The target is a DUF930 domain-containing protein from Yersinia, possibly just one domain of it, and the binder is a nanobody.

Target sequence: MRLPVKHNIWLLLLFVNQLIASEPPPLTAGIQTRIDVAISQLYRAEERQIAIRWDNAKKVSEFICRPAALAEIQSKDFLKADRVFLGDNNQDSLSLTGQYHLTGSGEVRADNIWHDFTFQCDIDPVKGIVTYFNIILLP

Starting nanobody: QLQLVESGGGLVQAGGSMRLSCAASGSFFSYLQGWHRQAPGKQRELVAAISDGVSNYDDSVKGRFTISRDNTKNTVYLQMNSLKVEDTAVYYCARRGEIGDRKEYWGQGTQVTVSS

Numbering runs sequentially along each chain, not by an antibody scheme. The target site spans helical residues such as Glu47, Ile50 and Lys58, the strand residues Phe85, Glu107 and Trp114, and loops carrying Arg44, Trp54 and Asn89. All structures and binding changes here are computed predictions, not measurements.

## Design 1: Phe29→Arg

The edit replaces Phe29 in the binder's CDR1 with arginine. The starting nanobody cannot be placed reliably on the target, so the phenylalanine's contacts are unknown. With arginine in place, the binder is predicted to bind far better.

Arg29 lies against target Phe85, Glu107 and Trp114 and forms a salt bridge with the glutamate. A long, positive side chain suits an acid flanked by aromatic rings, and probably anchors the nanobody. This becomes the current lead.

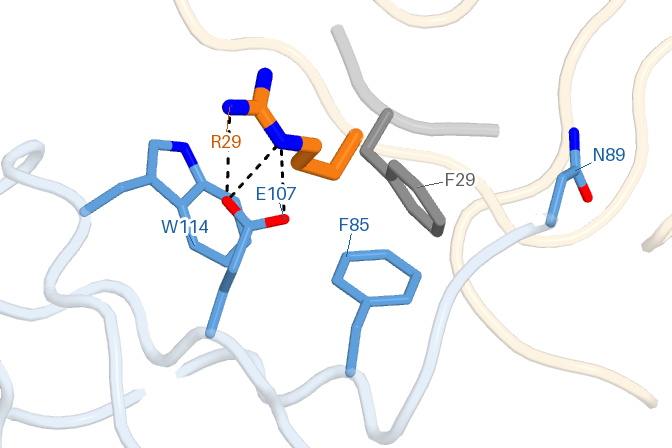
Phe29→Arg, with the old side chain gray, the new one orange, and target Phe85, Asn89, Glu107 and Trp114 blue. In every panel, a dashed line is a polar contact in that particular model; the discussion ignores those that don't recur across predictions.

## Design 2: Gly53→Ser

Binder Gly53 in CDR2, which only grazes target Asn89, becomes serine. The modelled interaction is essentially undisturbed.

Ser53 finds no lasting partner. Target Asn89 trades a hydrogen bond with binder Asp52 for one with binder Arg69, and binder Asp101 loses its backbone bond to target Arg44. The serine is not kept.

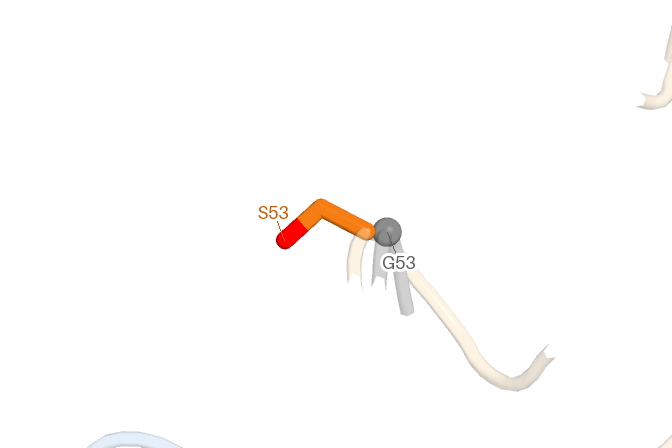
Gly53→Ser, with no target residue near enough to draw.

## Design 3: Arg96→Tyr

Tyrosine replaces Arg96 in CDR3, which forms salt bridges with target Glu46 and Glu47 but also lies against the like-charged Arg44. In the computed complex, the variant binds about as favorably as the current lead.

Tyr96 touches target Arg44 and hydrogen-bonds to Glu46, while binder Leu32 meets target Ile50. Relief from repulsion may offset the lost salt bridges. Arg96 stays.

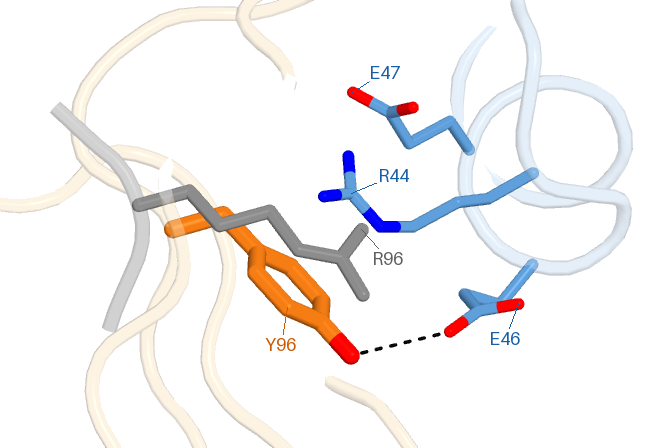
Arg96→Tyr beside target Arg44, Glu46 and Glu47.

## Design 4: Asp52→Tyr

Asp52 in CDR2 has a salt bridge to target Lys58 and a backbone hydrogen bond to Asn89. With tyrosine here, the binder is predicted to hold the target much more tightly.

Tyr52 settles among target Trp54, Lys58, Asp88, Asn89 and Leu94. Burying a broad ring against this partly hydrophobic surface seems worth more than the charge pair. The current lead now carries Arg29 and Tyr52.

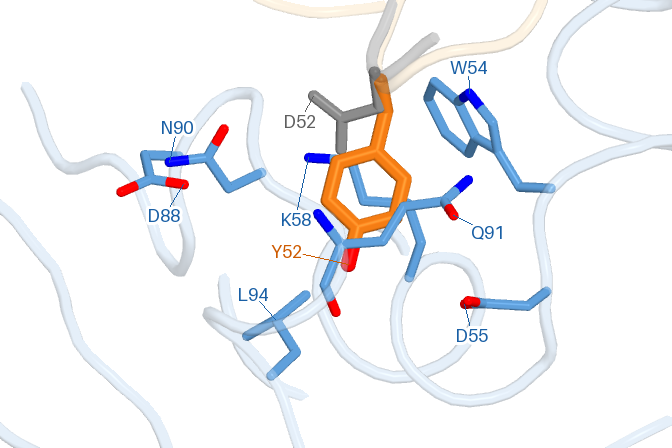
Asp52→Tyr among target residues including Trp54, Lys58, Asp88 and Leu94.

## Design 5: Tyr52→His

Histidine takes the place of binder Tyr52 in that patch between target Trp54 and Leu94. The edit reduces predicted binding.

His52 touches target Lys58, Gln91 and Leu94 and hydrogen-bonds to the Asp88 backbone, but no longer reaches Trp54 or Asn89. Binder Glu104 also leaves target Arg44. The smaller, more polar ring probably fills the space less well, and Tyr52 stays.

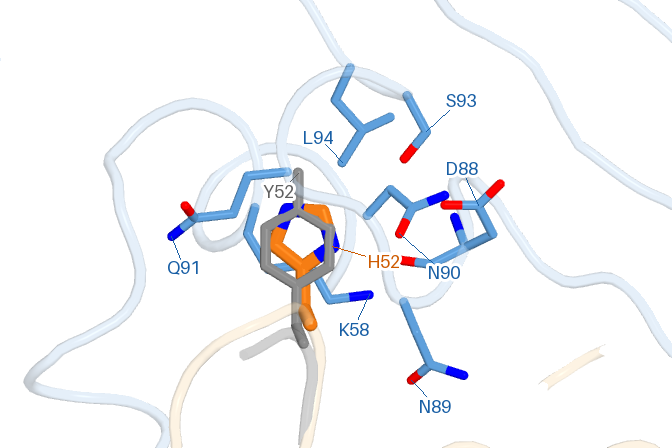
Tyr52→His near target Lys58, Asp88, Gln91 and Leu94.

## Design 6: Tyr105→Gln

Tyr105 in CDR3 just brushes target Arg83. Should it become glutamine, recognition is expected to continue much as before.

Gln105 makes no persistent contact, and binder Asn71 moves its hydrogen bond from target Asn89 to Asn90. The position looks peripheral, and the current lead stands.

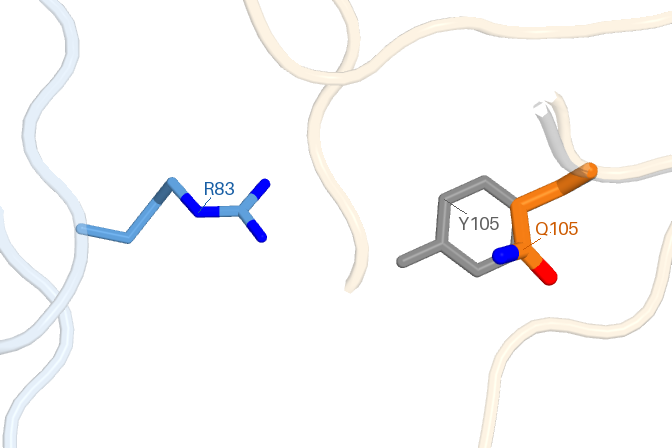
Tyr105→Gln beside target Arg83.

## Design 7: Arg29→Trp

Tryptophan replaces binder Arg29, which contacts target Phe85, Glu107 and Trp114. With this edit in place, the binder is predicted to bind far worse.

Trp29 rests on target Phe85 and Asp88, abandoning Glu107 and Trp114, and binder Arg102 loses its backbone bond to target Arg44. Aromatic bulk apparently cannot replace the salt bridge, so the edit is dropped.

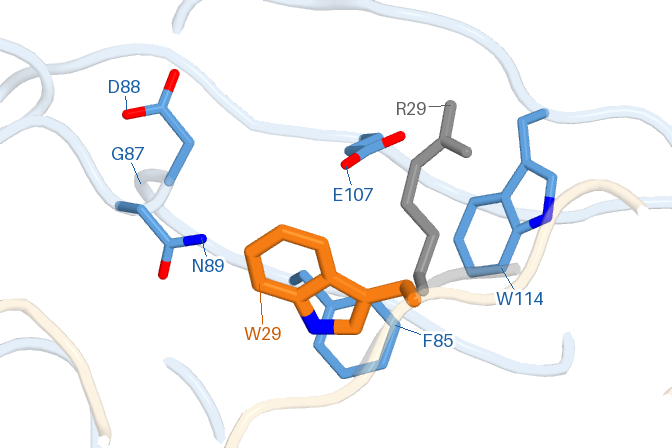
Arg29→Trp with target Phe85, Asp88, Glu107 and Trp114.

## Design 8: Arg29→Leu

The same binder arginine, paired with target Glu107, now becomes leucine. The modelled interaction is severely undermined.

Leu29 still touches target Phe85 and Glu107, but misses Trp114 and offers the acid no countercharge, which is the likely cost. Among other shifts, binder Tyr52 leaves target Asp88. Arg29 stays.

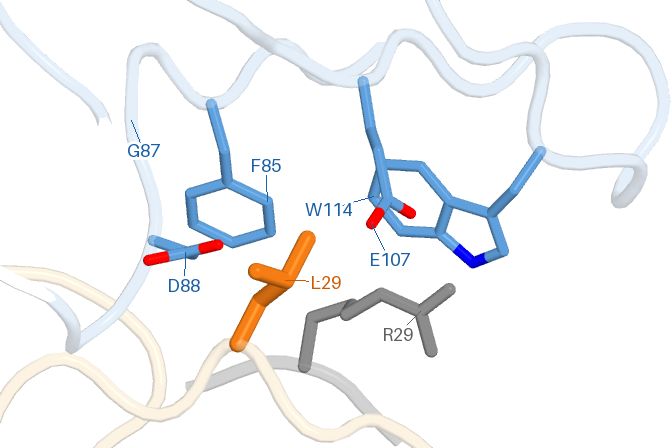
Arg29→Leu with target Phe85, Glu107 and Trp114.

## Design 9: Tyr52→Gln

Glutamine replaces binder Tyr52, which contacts target Trp54, Lys58, Asp88, Asn89 and Leu94. In the computed complex, this variant binds much less favorably than the current lead.

Gln52 keeps target Trp54, Lys58 and Asp88 but loses Asn89 and Leu94. Contacts go elsewhere too, including binder Glu98's salt bridge to target Arg83. Since histidine costs less, a ring seems to matter here. Tyr52 is retained.

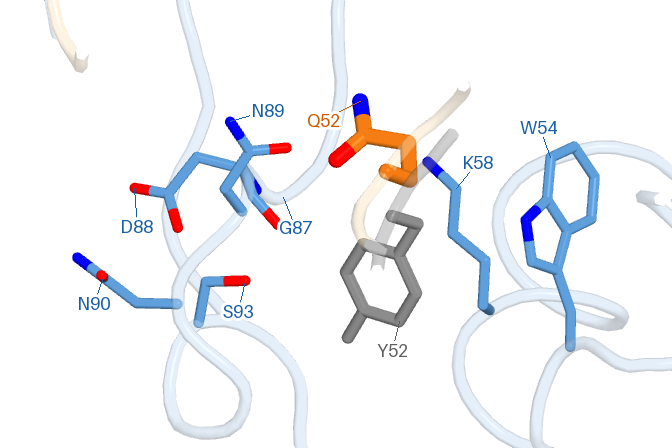
Tyr52→Gln near target Trp54, Lys58, Asp88 and Asn89.

## Design 10: Arg102→Asp

Arg102 in CDR3 leans on target Tyr43 and makes a backbone hydrogen bond to Arg44. Changing it to aspartate reduces predicted binding.

Asp102 keeps the backbone bond but loses target Tyr43, and forms no salt bridge with Arg44 despite its charge. Binder Tyr52 and Glu104 also shed contacts. Lost packing may explain the decline, and the edit is discarded.

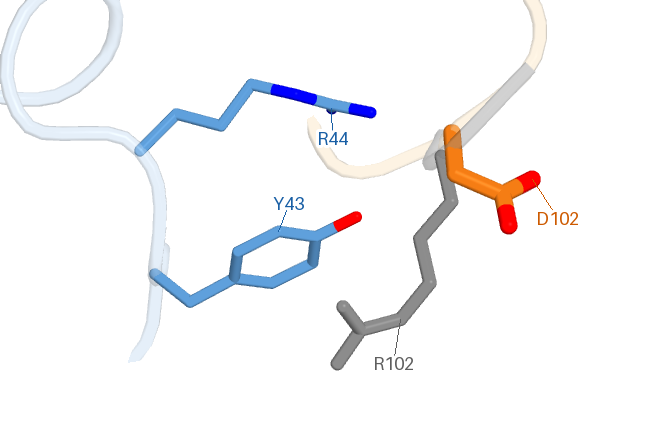
Arg102→Asp beside target Tyr43 and Arg44.

## Design 11: Gly53→Ile

In the current lead, binder Gly53 has no stable contact with the target. Should it become isoleucine, recognition is expected to deteriorate.

Ile53 reaches target Gln91, but binder Ser51 loses its backbone bond to target Trp54, and binder Tyr52 leaves target Asp88. As serine was tolerated in an earlier lead, the trouble is probably branched bulk distorting CDR2. Gly53 stays.

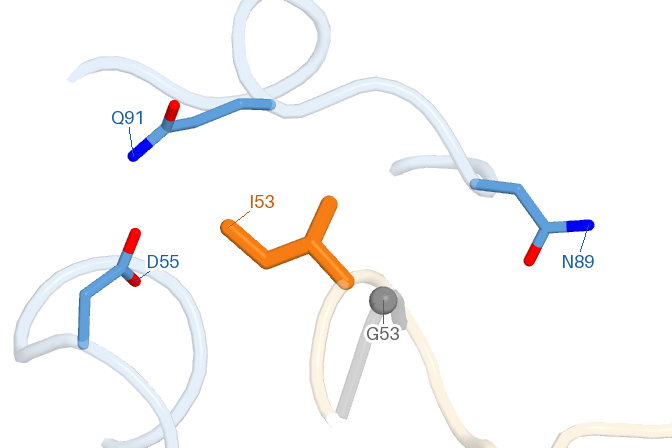
Gly53→Ile with target Asp55, Asn89 and Gln91.

## Design 12: Arg29→Ser

Serine replaces binder Arg29, which spans target Phe85, Glu107 and Trp114. With serine in place, predicted binding is far worse.

Ser29 touches target Phe85 and hydrogen-bonds to Glu107, but falls short of Trp114. A neutral hydrogen bond seems a poor substitute for charge and reach, so the current lead stands.

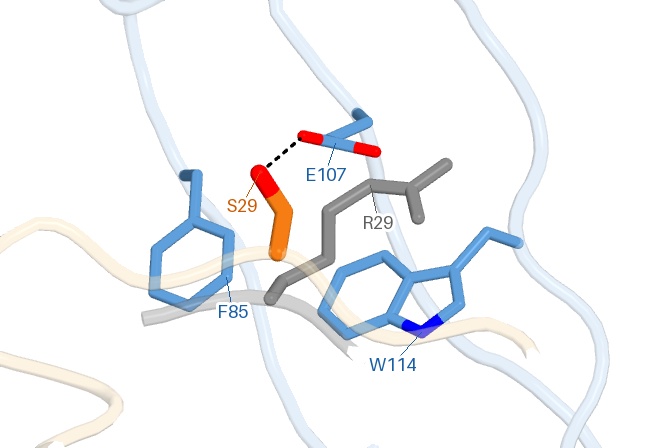
Arg29→Ser with target Phe85, Glu107 and Trp114.

## Design 13: Ser51→Gly

Ser51 in CDR2, which rests against target Trp54 and makes a backbone hydrogen bond to it, becomes glycine. The computed interaction is largely undisturbed.

Gly51 loses the packing but keeps the bond, suggesting that the main chain does the work. New contacts from binder Leu32 and Gly53 may also compensate. The edit is not carried forward.

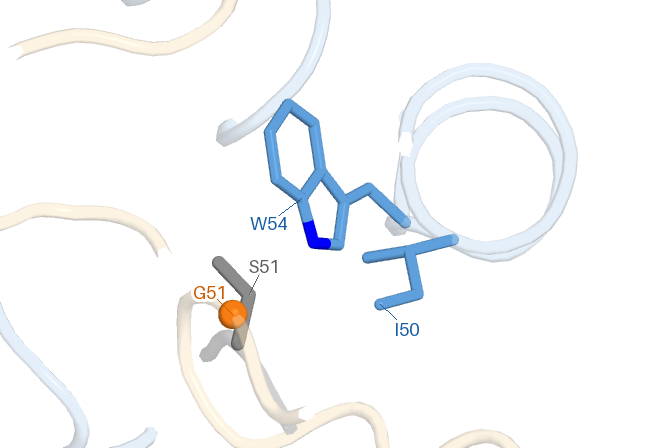
Ser51→Gly beside target Ile50 and Trp54.

## Design 14: Arg29→Asn

Asparagine replaces binder Arg29, the salt-bridge partner of target Glu107. In the modelled complex, the variant binds less favorably than the current lead.

Asn29 touches only target Asp88, and binder Tyr31 loses its hydrogen bond to target Glu47. The missing charge again fits, though the contacts do not explain why asparagine costs less than serine, leucine or tryptophan. Arg29 stays.

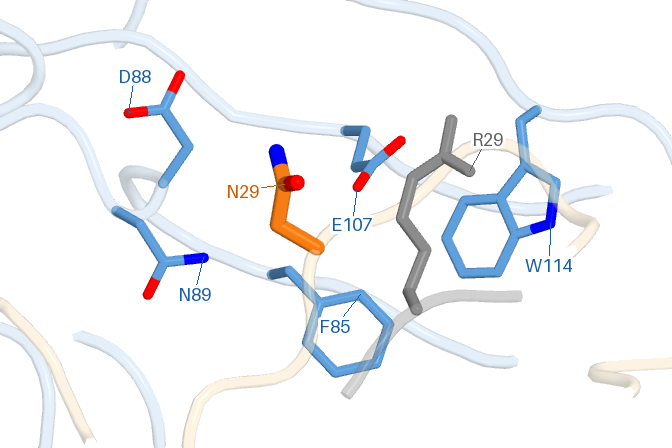
Arg29→Asn with target Phe85, Asp88, Glu107 and Trp114.

## Design 15: Leu32→Tyr

Leu32 in CDR1 makes only glancing contact with target Glu47 and Ile50. With tyrosine here, the binder is predicted to hold the target more tightly.

Tyr32 lies against target Glu47, while binder Tyr31 leaves that glutamate and gains target Phe85 and Asp88. Binder Ser30 adds a backbone bond to target Asn89, and binder Tyr52 leaves target Asp88. The benefit may come as much from CDR1 resettling as from the new ring. Tyr32 joins Arg29 and Tyr52 in the current lead.

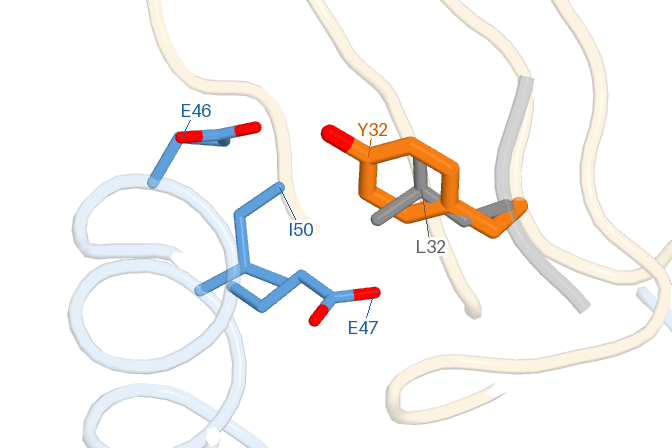
Leu32→Tyr beside target Glu46, Glu47 and Ile50.

## Design 16: Arg29→Lys

Lysine replaces binder Arg29, still seated on target Phe85, Glu107 and Trp114. The edit leaves predicted binding about the same.

Lys29 reproduces those contacts, salt bridge included. This supports the idea that the position needs length and positive charge rather than arginine specifically. The current lead keeps Arg29.

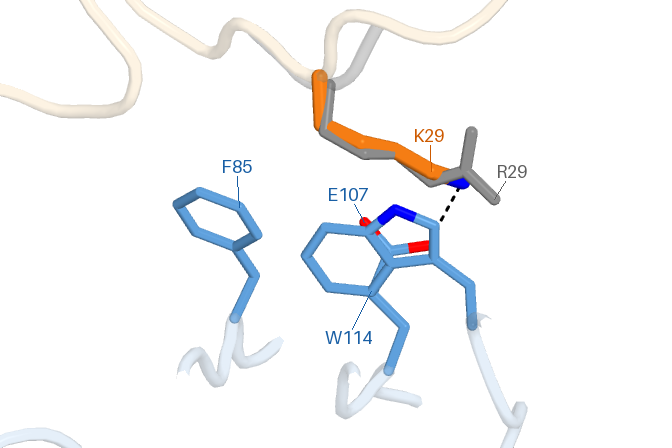
Arg29→Lys with target Phe85, Glu107 and Trp114.

## Design 17: Ile99→Leu

Ile99 in CDR3 nestles among target Leu42, Glu47, Ile50 and Trp54. Should it become leucine, recognition is expected to remain much the same.

Leu99 has the same neighbors, so this mostly hydrophobic patch seems to accept either shape. Among nearby changes, binder Asp101 gains a salt bridge to target Arg66, while binder Gly100 loses its backbone bond to target Glu47. Ile99 stays.

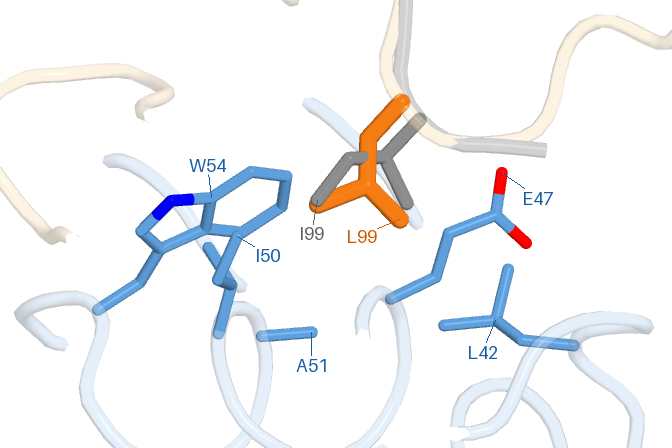
Ile99→Leu among target Leu42, Glu47, Ile50 and Trp54.

## Design 18: Ala49→Met

Methionine replaces Ala49 in CDR2, which hardly reaches target Ile50. With this edit in place, the binder is predicted to bind far worse.

Met49 presses on target Ile50 and some contacts form elsewhere, but binder Ser30 and Tyr31 lose their hold on target Asn89, and Tyr31 also leaves target Asp88. The longer side chain may act as a wedge that shifts CDR1. The edit is dropped.

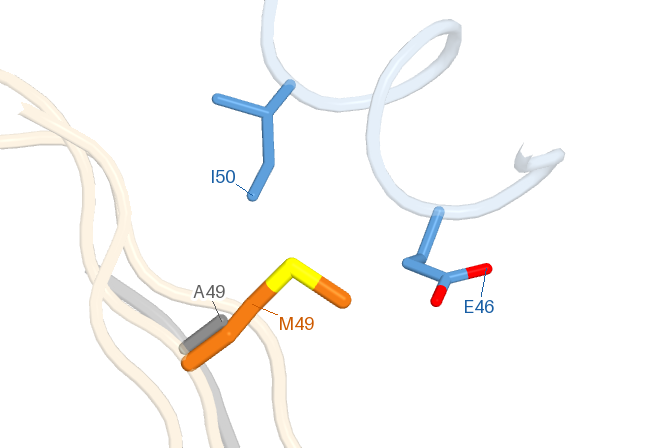
Ala49→Met beside target Glu46 and Ile50.

## The resulting nanobody

The best design overall is design 15, which combines Phe29→Arg, Leu32→Tyr and Asp52→Tyr. It is predicted to bind far better than the start, with a confidently modelled interface.

Final sequence: QLQLVESGGGLVQAGGSMRLSCAASGSFRSYYQGWHRQAPGKQRELVAAISYGVSNYDDSVKGRFTISRDNTKNTVYLQMNSLKVEDTAVYYCARRGEIGDRKEYWGQGTQVTVSS

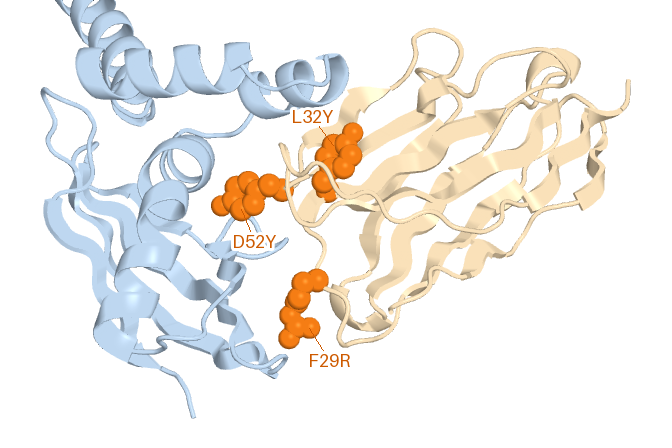
The whole final complex, with the target pale blue, the binder pale orange, and side chains that differ from the start as orange spheres.

## What this target wants

The predictions favor a long, positive side chain at binder position 29, arginine or lysine, to pair with target Glu107 beside Phe85 and Trp114. At binder position 52 they favor tyrosine, which in the final complex lies against target Trp54, Lys58, Gln91 and Leu94. Tyrosine at binder position 32, against target Glu47, adds a smaller predicted gain.

In CDR3, isoleucine or leucine at 99 suits the patch around target Ile50 and Trp54, and arginine is preferred to aspartate at 102. Binder positions 51, 96 and 105 each tolerate the one substitution tried.

The predictions argue against uncharged residues at binder position 29, smaller polar residues at 52, and bulk at 49 or 53, where a new local contact comes with losses elsewhere in the interface.